# Side-chain substitutions in a minibinder against RNA 2',3'-cyclic phosphodiesterase

The binding site on RNA 2',3'-cyclic phosphodiesterase from Candidatus Aerophobetes mixes charged, polar and nonpolar groups across strands and loops. A binder must cover the nonpolar surface while compensating the polar groups for the water it displaces. All structures and binding outcomes here are computational predictions, and none comes from an assay.

Target sequence: MRIFIAVELPESVRERLGQLQGKLKGTENRIRWVDPSLIHLTMKFLGEVEEKNLEKVIQIARNAAGRFSVFKMKIGRMGVFPSFSSPRVIWVGIEEGKDKLETLAAELEEKLGQEGFSRSSRKWTSHLTLARVKVLKAREGLKALLLQYCKEVEGIEVKVESLSVIKSELTPQGAIYSILERIPLQNVNRN

Starting minibinder, 63 residues: MLRFKELSAEARWYVAHIADVYANLQIGSLRASLKEIRDAERKLIKVLRAHGELSEEVLAEVL

Co-folded model of the target and the binder:
């Protein structure tokens, strides 16, 4: 089964991101927008995981979540991967709280790697995927559009309260996400 | 007109696969994710050809 670990977004935030996507729609670029109900902050994408290994993934996620108190993050500016000269992904970044997210992602990466799951070759960076872009002539037009609309979502606060283990089931109608485990962060400061 | 809806279920499944990899794309795994996308794109083209669905218009819609 296809598994990833993510921070979920509140419905109100997904609605704001959906409104932003609607305003960006109609560019001359070939853009495929992520369904707003599926927008999330991916902490670790595991790909195909055998069912017998699922409990191990959940336990690692529990242990990682148990080291963190609830914190805030702020949605930041928009960008692309890998570059504006060859864009493949349109994203919005995280400003406040990104260091805590990076620490949490590094913990997951290390513990999953110790159990034989694949390791990334670079430091994790925070982003919310809004769209994919395929074979573009839109480098200048896209950048100008993102700069124009970035303030629609910049500064939105999100409370990071849990870490979710999610199954992605692929269908001809798109991906269906099922939450296998929603793991709370600590509500109590240890000190 | 919903040209995507007229595609074979197999073709639509690969389109869903590509979209899911992009939605979960991470810089630290960029090489592996791009390889998975390229492999899925090649399979999609083969499936489109096998079903007589391969055209510039379809590729622009799904890729």

Each round applies script-chosen substitutions to the incumbent, the best design so far, and compares the variant with it. Substitutions always refer to the binder. Because they come in groups, their individual roles can only be inferred.

## Round 1: Ala9Pro and Ile27Pro

Ala9Pro with Ile27Pro is predicted to leave binding essentially unchanged. In helix 1, proline at position 9 rests against target Pro172, as alanine does. At loop position 27, proline keeps the contact with target Phe81 and adds target Thr125. Both prolines appear tolerated, but the starting design remains the incumbent.

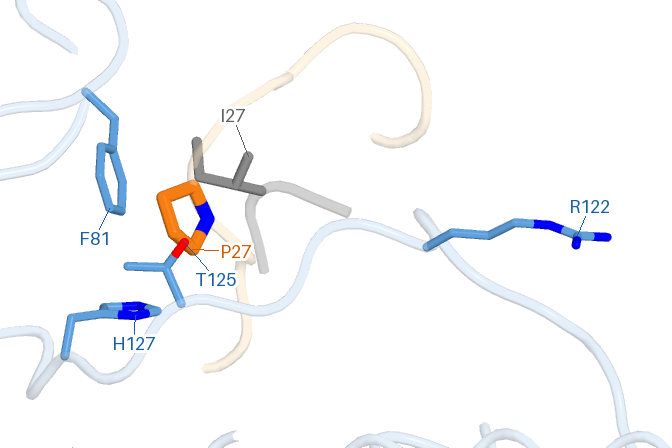
Ile27Pro near target Phe81, Arg122, Thr125 and His127, with the old side chain gray, the new one orange and target residues blue. These views use one predicted model apiece and draw its polar contacts as dashes; some don't hold up in repeat predictions, and the text doesn't count them.

## Round 2: Ala19Asp, Ser29Gly and Ser33Gln

Together, Ala19Asp, Ser29Gly and Ser33Gln are predicted to stabilize the complex greatly. Ala19 in helix 1 has no lasting contact, whereas aspartate forms salt bridges with target Arg32 and Arg132. In helix 2, Gln33 reaches target Phe45, which the shorter serine does not. Loop position 29 stays peripheral, and neighboring binder Gly28 loses its hydrogen bonds to target Ser121.

Pairing a carboxylate with the arginines is a likely source of the gain, although the glutamine may share in it. All three substitutions are carried forward.

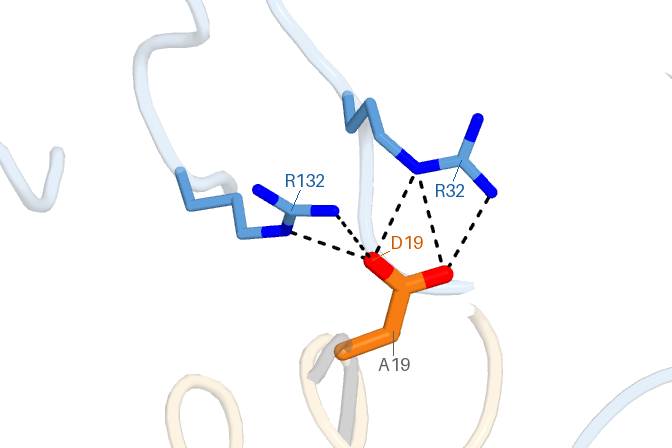
Ala19Asp with target Arg32 and Arg132.

## Round 3: Arg12Lys, Ile18Arg and Asp19Pro

The combination of Arg12Lys, Ile18Arg and Asp19Pro is expected to reduce affinity sharply. In the incumbent, these helix 1 residues meet target Pro172, Arg132 and the Arg32/Arg132 pair, respectively. The variant cannot be placed reliably, so its contacts are unknown. Proline removes the carboxylate and may distort the helix, while arginine at position 18 could repel target Arg132. The incumbent stands.

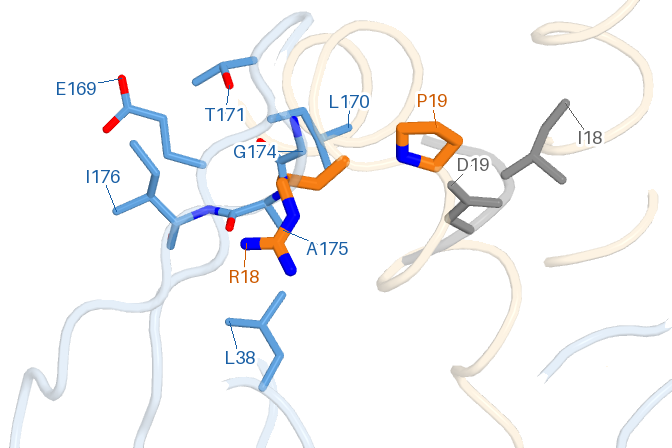
Asp19Pro and Ile18Arg overlaid on the earlier design's pose, with target residues including Leu38, Leu170 and Thr171.

## Round 4: His17Glu and Gln26Leu

His17Glu and Gln26Leu are predicted to diminish binding severely. His17 in helix 1 hydrogen-bonds to target Arg2 and lies against target Leu170. In the binder's loop, Gln26 bonds to the backbone of target Phe45 and touches target Trp124.

No dependable bound arrangement emerges for the variant. Leucine cannot make a side-chain hydrogen bond, and glutamate may crowd negative charge beside binder Asp20, which already pairs with target Arg2. Neither substitution is kept.

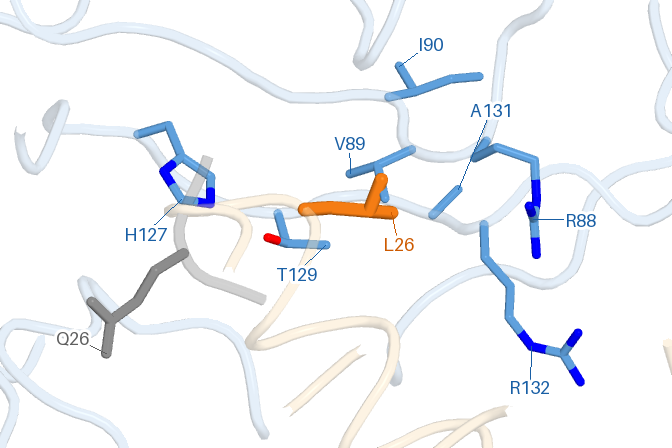
Gln26Leu superimposed on the earlier design's pose, with target residues including Arg88, Val89, His127 and Thr129.

## Round 5: Ala16Leu, Leu30Tyr and Glu36Ala

Introducing Ala16Leu, Leu30Tyr and Glu36Ala is predicted to destabilize the complex markedly. In the loop, Tyr30 retains the contact with target Ser120, adds target Arg119 and hydrogen-bonds to target Glu109. However, Ala36 in helix 2 gives up the salt bridge to target Arg2.

Leu16 still meets target Gly174, but binder Ala9 and Arg12 lose target Pro172, and binder Trp13 loses its bond to the backbone of target Leu170. The bulkier leucine may push helix 1 away from this stretch. The variant is set aside.

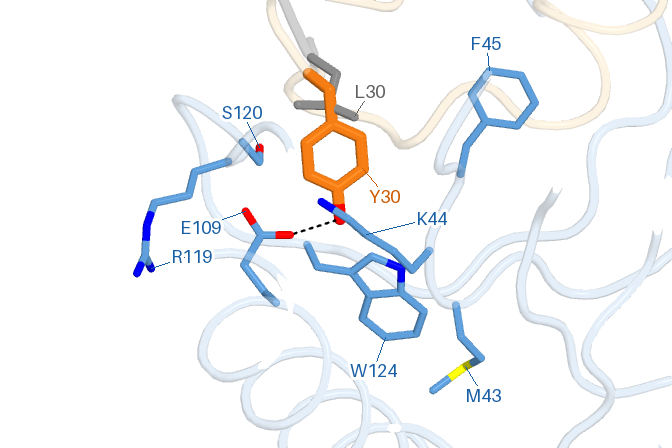
Leu30Tyr among target residues including Glu109, Arg119 and Ser120.

## Round 6: Ala23Gly, Ile27Val and Glu36Ser

Ala23Gly, Ile27Val and Glu36Ser are expected to reduce affinity. Ile27 lies against target Phe81, Trp91 and His127, of which valine keeps only Phe81. Ser36 loses the salt bridge to target Arg2. Position 23 only grazes the target before and after, though glycine may loosen helix 1. Shortening these side chains plausibly costs both packing and charge pairing, and the incumbent is retained.

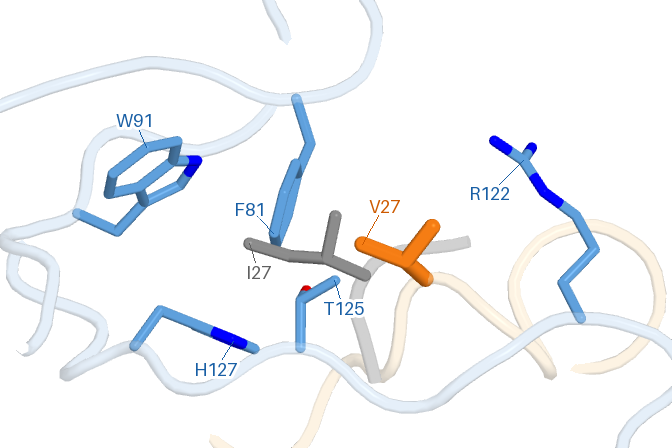
Ile27Val with target Phe81, Trp91, Arg122, Thr125 and His127.

## Round 7: Asn24Gly, Ile27Met and Ala32Arg

A variant carrying Asn24Gly, Ile27Met and Ala32Arg is predicted to diminish binding greatly. Asn24, at the end of helix 1, sits against target Phe4 and Phe45 and hydrogen-bonds to target His40 and Thr42. Ile27 contacts the target's aromatic patch, while Ala32 in helix 2 merely brushes target Ser118.

The variant's placement is uncertain. Removal of the well-connected asparagine side chain is a plausible cause, though the other changes may contribute. None is adopted.

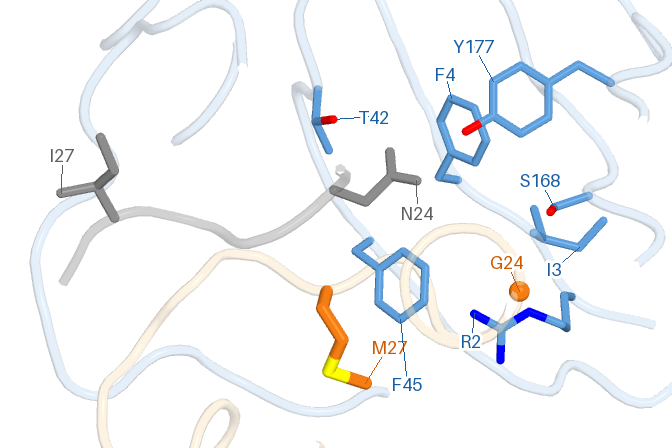
Asn24Gly and Ile27Met overlaid on the earlier design's pose, with target residues including Phe4, Thr42 and Phe45.

## Round 8: Arg12Met, Asp19Arg and Val62Leu

Arg12Met, Asp19Arg and Val62Leu are predicted to destabilize the complex strongly. Met12 preserves the contact with target Pro172. Arg19 replaces the salt bridges with a positive charge close to target Arg32, and Leu62 in helix 3 loses a backbone hydrogen bond to target Arg132. Charge reversal offers the simplest explanation. The incumbent is unchanged.

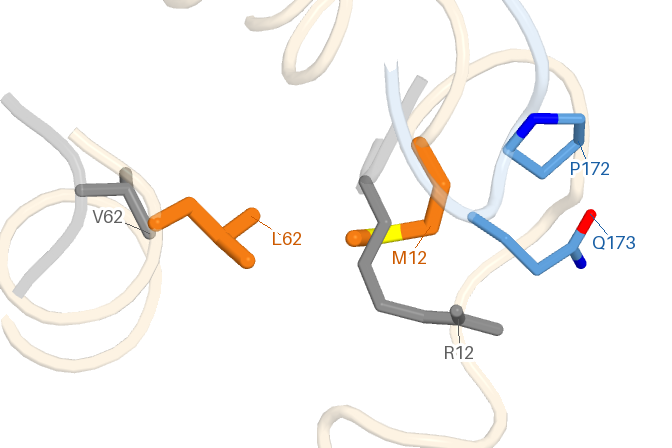
Arg12Met and Val62Leu, shown with target Pro172 and Gln173.

## Round 9: Phe4Ile and Gln33Lys

Pairing Phe4Ile with Gln33Lys is expected to reduce affinity substantially. In the incumbent, Phe4 of the binder's opening loop only skims target Arg32, and Gln33 rests on target Phe45. The variant has no trustworthy bound model. Lysine may be poorly suited to a site already rich in positive charge, but the contacts do not establish a cause. Both substitutions are dropped.

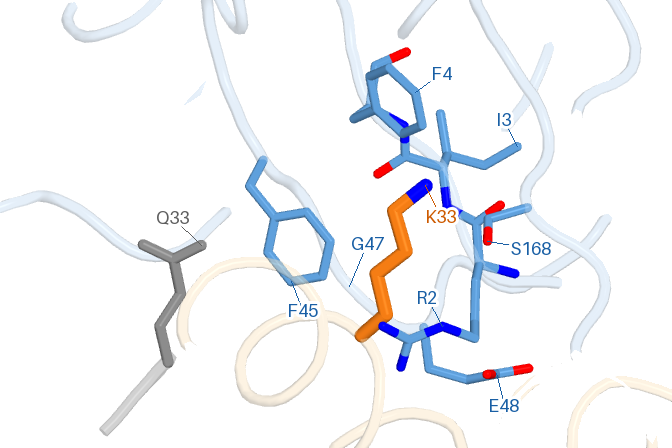
Gln33Lys superimposed on the earlier design's pose, with target residues including Arg2, Phe4 and Phe45.

## Round 10: Ala23Thr and Ile27His

Ala23Thr and Ile27His are predicted to boost binding. Where alanine makes only glancing contact, Thr23 fits against target Val34, and its backbone hydrogen-bonds to target Thr129. His27 keeps target Phe81 and exchanges target Trp91 and His127 for packing and a hydrogen bond with target Thr125.

Proline also reaches Thr125 in round 1, without net benefit. This suggests that histidine's hydrogen bond, the fuller fit at position 23, or both account for the gain. Both substitutions enter the incumbent.

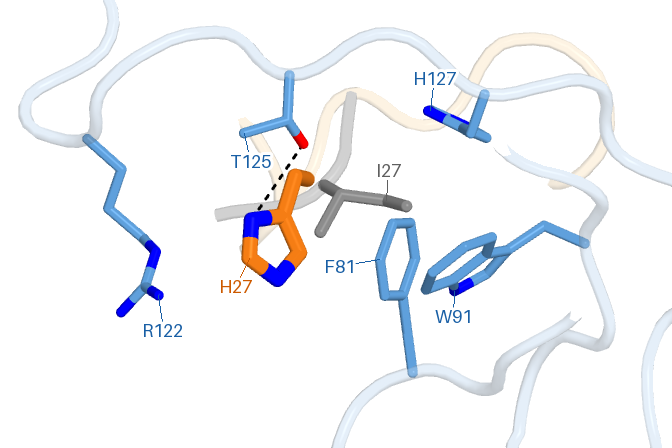
Ile27His with target Phe81, Trp91, Arg122, Thr125 and His127.

## Round 11: Glu41Asp and Val62Tyr

Combining Glu41Asp and Val62Tyr is predicted to destabilize the complex. In helix 2, the shorter aspartate loses a marginal contact with target Arg88. Tyr62 keeps the backbone bond to target Arg132 and adds packing against target Arg32. These small changes do not readily explain the outcome. The round 10 design remains the incumbent.

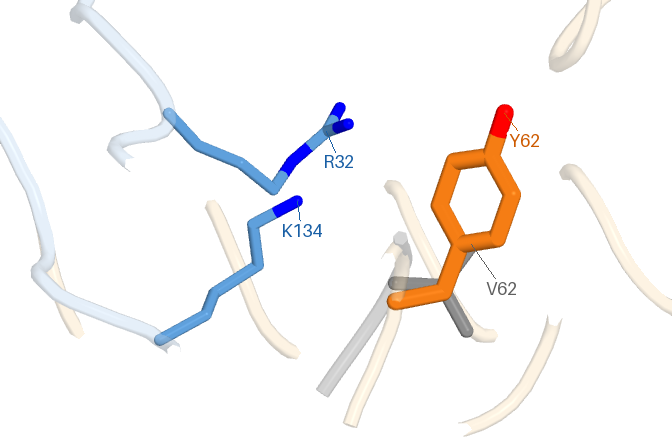
Val62Tyr beside target Arg32 and Lys134.

## Round 12: Arg12Gln and Thr23Val

Arg12Gln with Thr23Val is expected to reduce affinity. Gln12 still touches target Pro172 but lacks the hydrogen bond that arginine makes to its backbone in the incumbent. Val23, similar in shape to threonine, reproduces the contacts with target Val34 and Thr129. The cost may lie in the lost bond at position 12, or in removing a hydroxyl from partly polar surroundings. Neither change is retained.

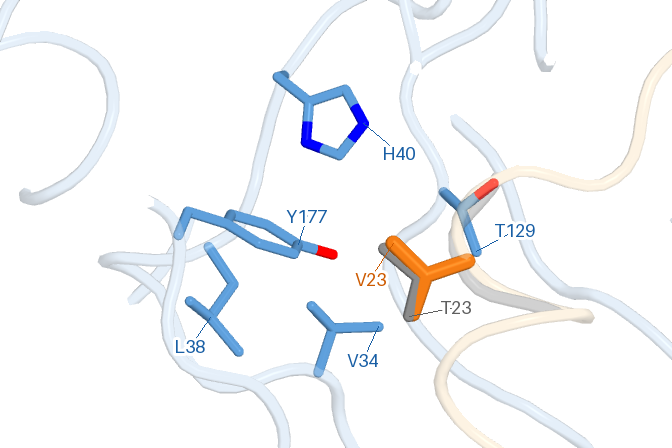
Thr23Val with target Val34, Leu38, His40, Thr129 and Tyr177.

## Round 13: Arg12Glu, Ala16Ser and Leu25Val

Jointly, Arg12Glu, Ala16Ser and Leu25Val are predicted to diminish binding steeply. In the incumbent, Arg12 and Ala16 engage target Pro172 and Gly174, and the backbone of loop residue Leu25 bonds to target His127.

The variant's binding geometry is unresolved. Glutamate cannot donate arginine's hydrogen bond, serine adds polarity at a close contact, and β-branched valine may alter the loop's conformation. The incumbent stays.

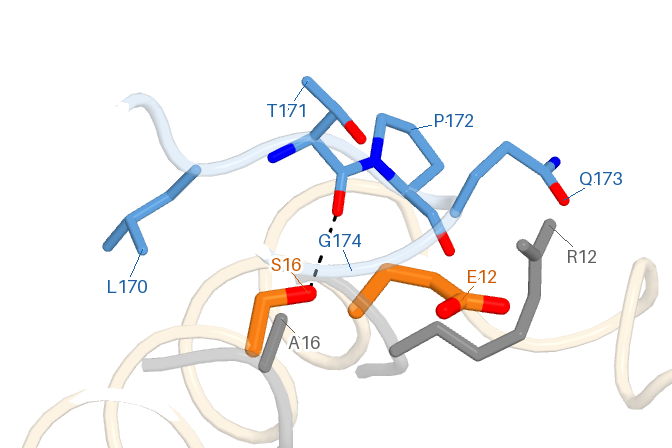
Ala16Ser and Arg12Glu with the target segment from Leu170 to Gly174.

## Round 14: Gln33Val and Leu59Val

Gln33Val and Leu59Val are predicted to destabilize the complex considerably. Val33 no longer reaches target Phe45, and binder Leu30 loses contact with target Ser120. Position 59 in helix 3 has no persistent target contact with either side chain. Valine favors helices less than the residues it replaces, so a weaker fold may add to the lost packing. The variant is not carried forward.

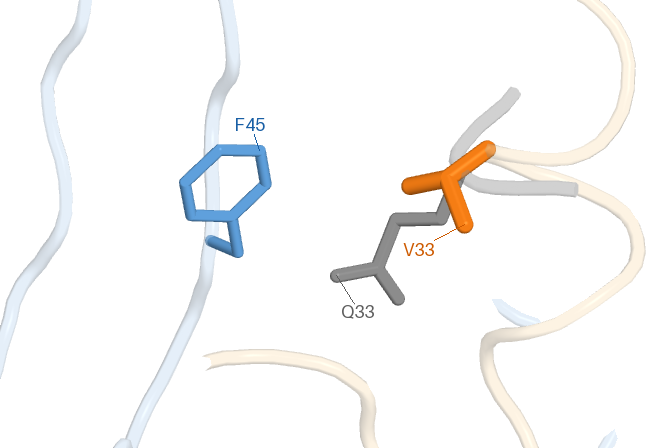
Gln33Val and target Phe45.

## Round 15: Ala9Leu and Asp19Lys

The pair Ala9Leu and Asp19Lys is expected to reduce affinity greatly. Leu9 maintains the contact with target Pro172, but Lys19 forfeits the salt bridges to target Arg32 and Arg132 and finds no stable partner. Binder Thr23 also loses its contacts, and binder Arg12 its hydrogen bond. As in round 8, a positive charge at position 19 is the likely liability. The incumbent holds.

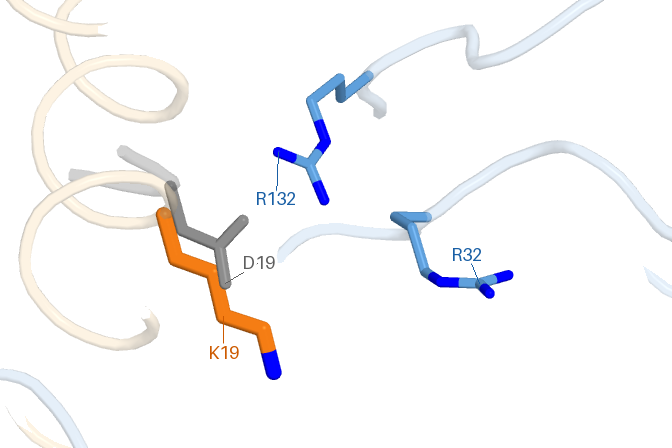
Asp19Lys with target Arg32 and Arg132.

## The design with Ala19Asp, Ala23Thr, Ile27His, Ser29Gly and Ser33Gln

The best design overall is the round 10 variant, which includes the substitutions of round 2. Relative to the start, these changes are predicted to boost binding greatly, and the interface is modelled with confidence.

Final sequence: MLRFKELSAEARWYVAHIDDVYTNLQHGGLRAQLKEIRDAERKLIKVLRAHGELSEEVLAEVL

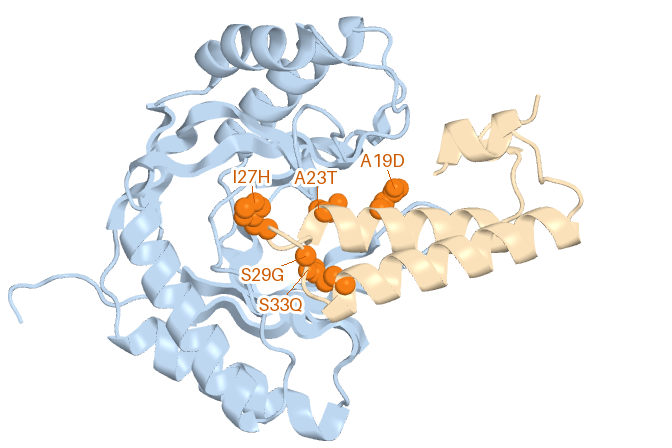
The whole final complex, with the target pale blue, the binder pale orange and side chains that differ from the start as orange spheres.

The predictions favor an interface carried mainly by helix 1, with acidic side chains facing the target's arginines. Binder Asp19 pairs with target Arg32 and Arg132, while binder Asp20 and, from helix 2, Glu36 pair with target Arg2. Along the target segment from Leu170 to Gly174, the favored design presents a long hydrogen-bond donor at position 12, aromatic rings at 13 and 17, and a small residue at 16. Binder Tyr22 adds a hydrogen bond to target Arg88, although it, Trp13 and Asp20 are never varied.

Elsewhere, the predictions favor polar side chains that can pack or hydrogen-bond: threonine at 23, asparagine at 24, glutamine at 26, histidine at 27 and a glutamine at 33 long enough to reach target Phe45. With the caution that no substitution is tested alone, they disfavor positive charge or proline at 19, bulk at 16, glycine at 23 or 24, lysine or valine at 33, and loss of the carboxylate at 36.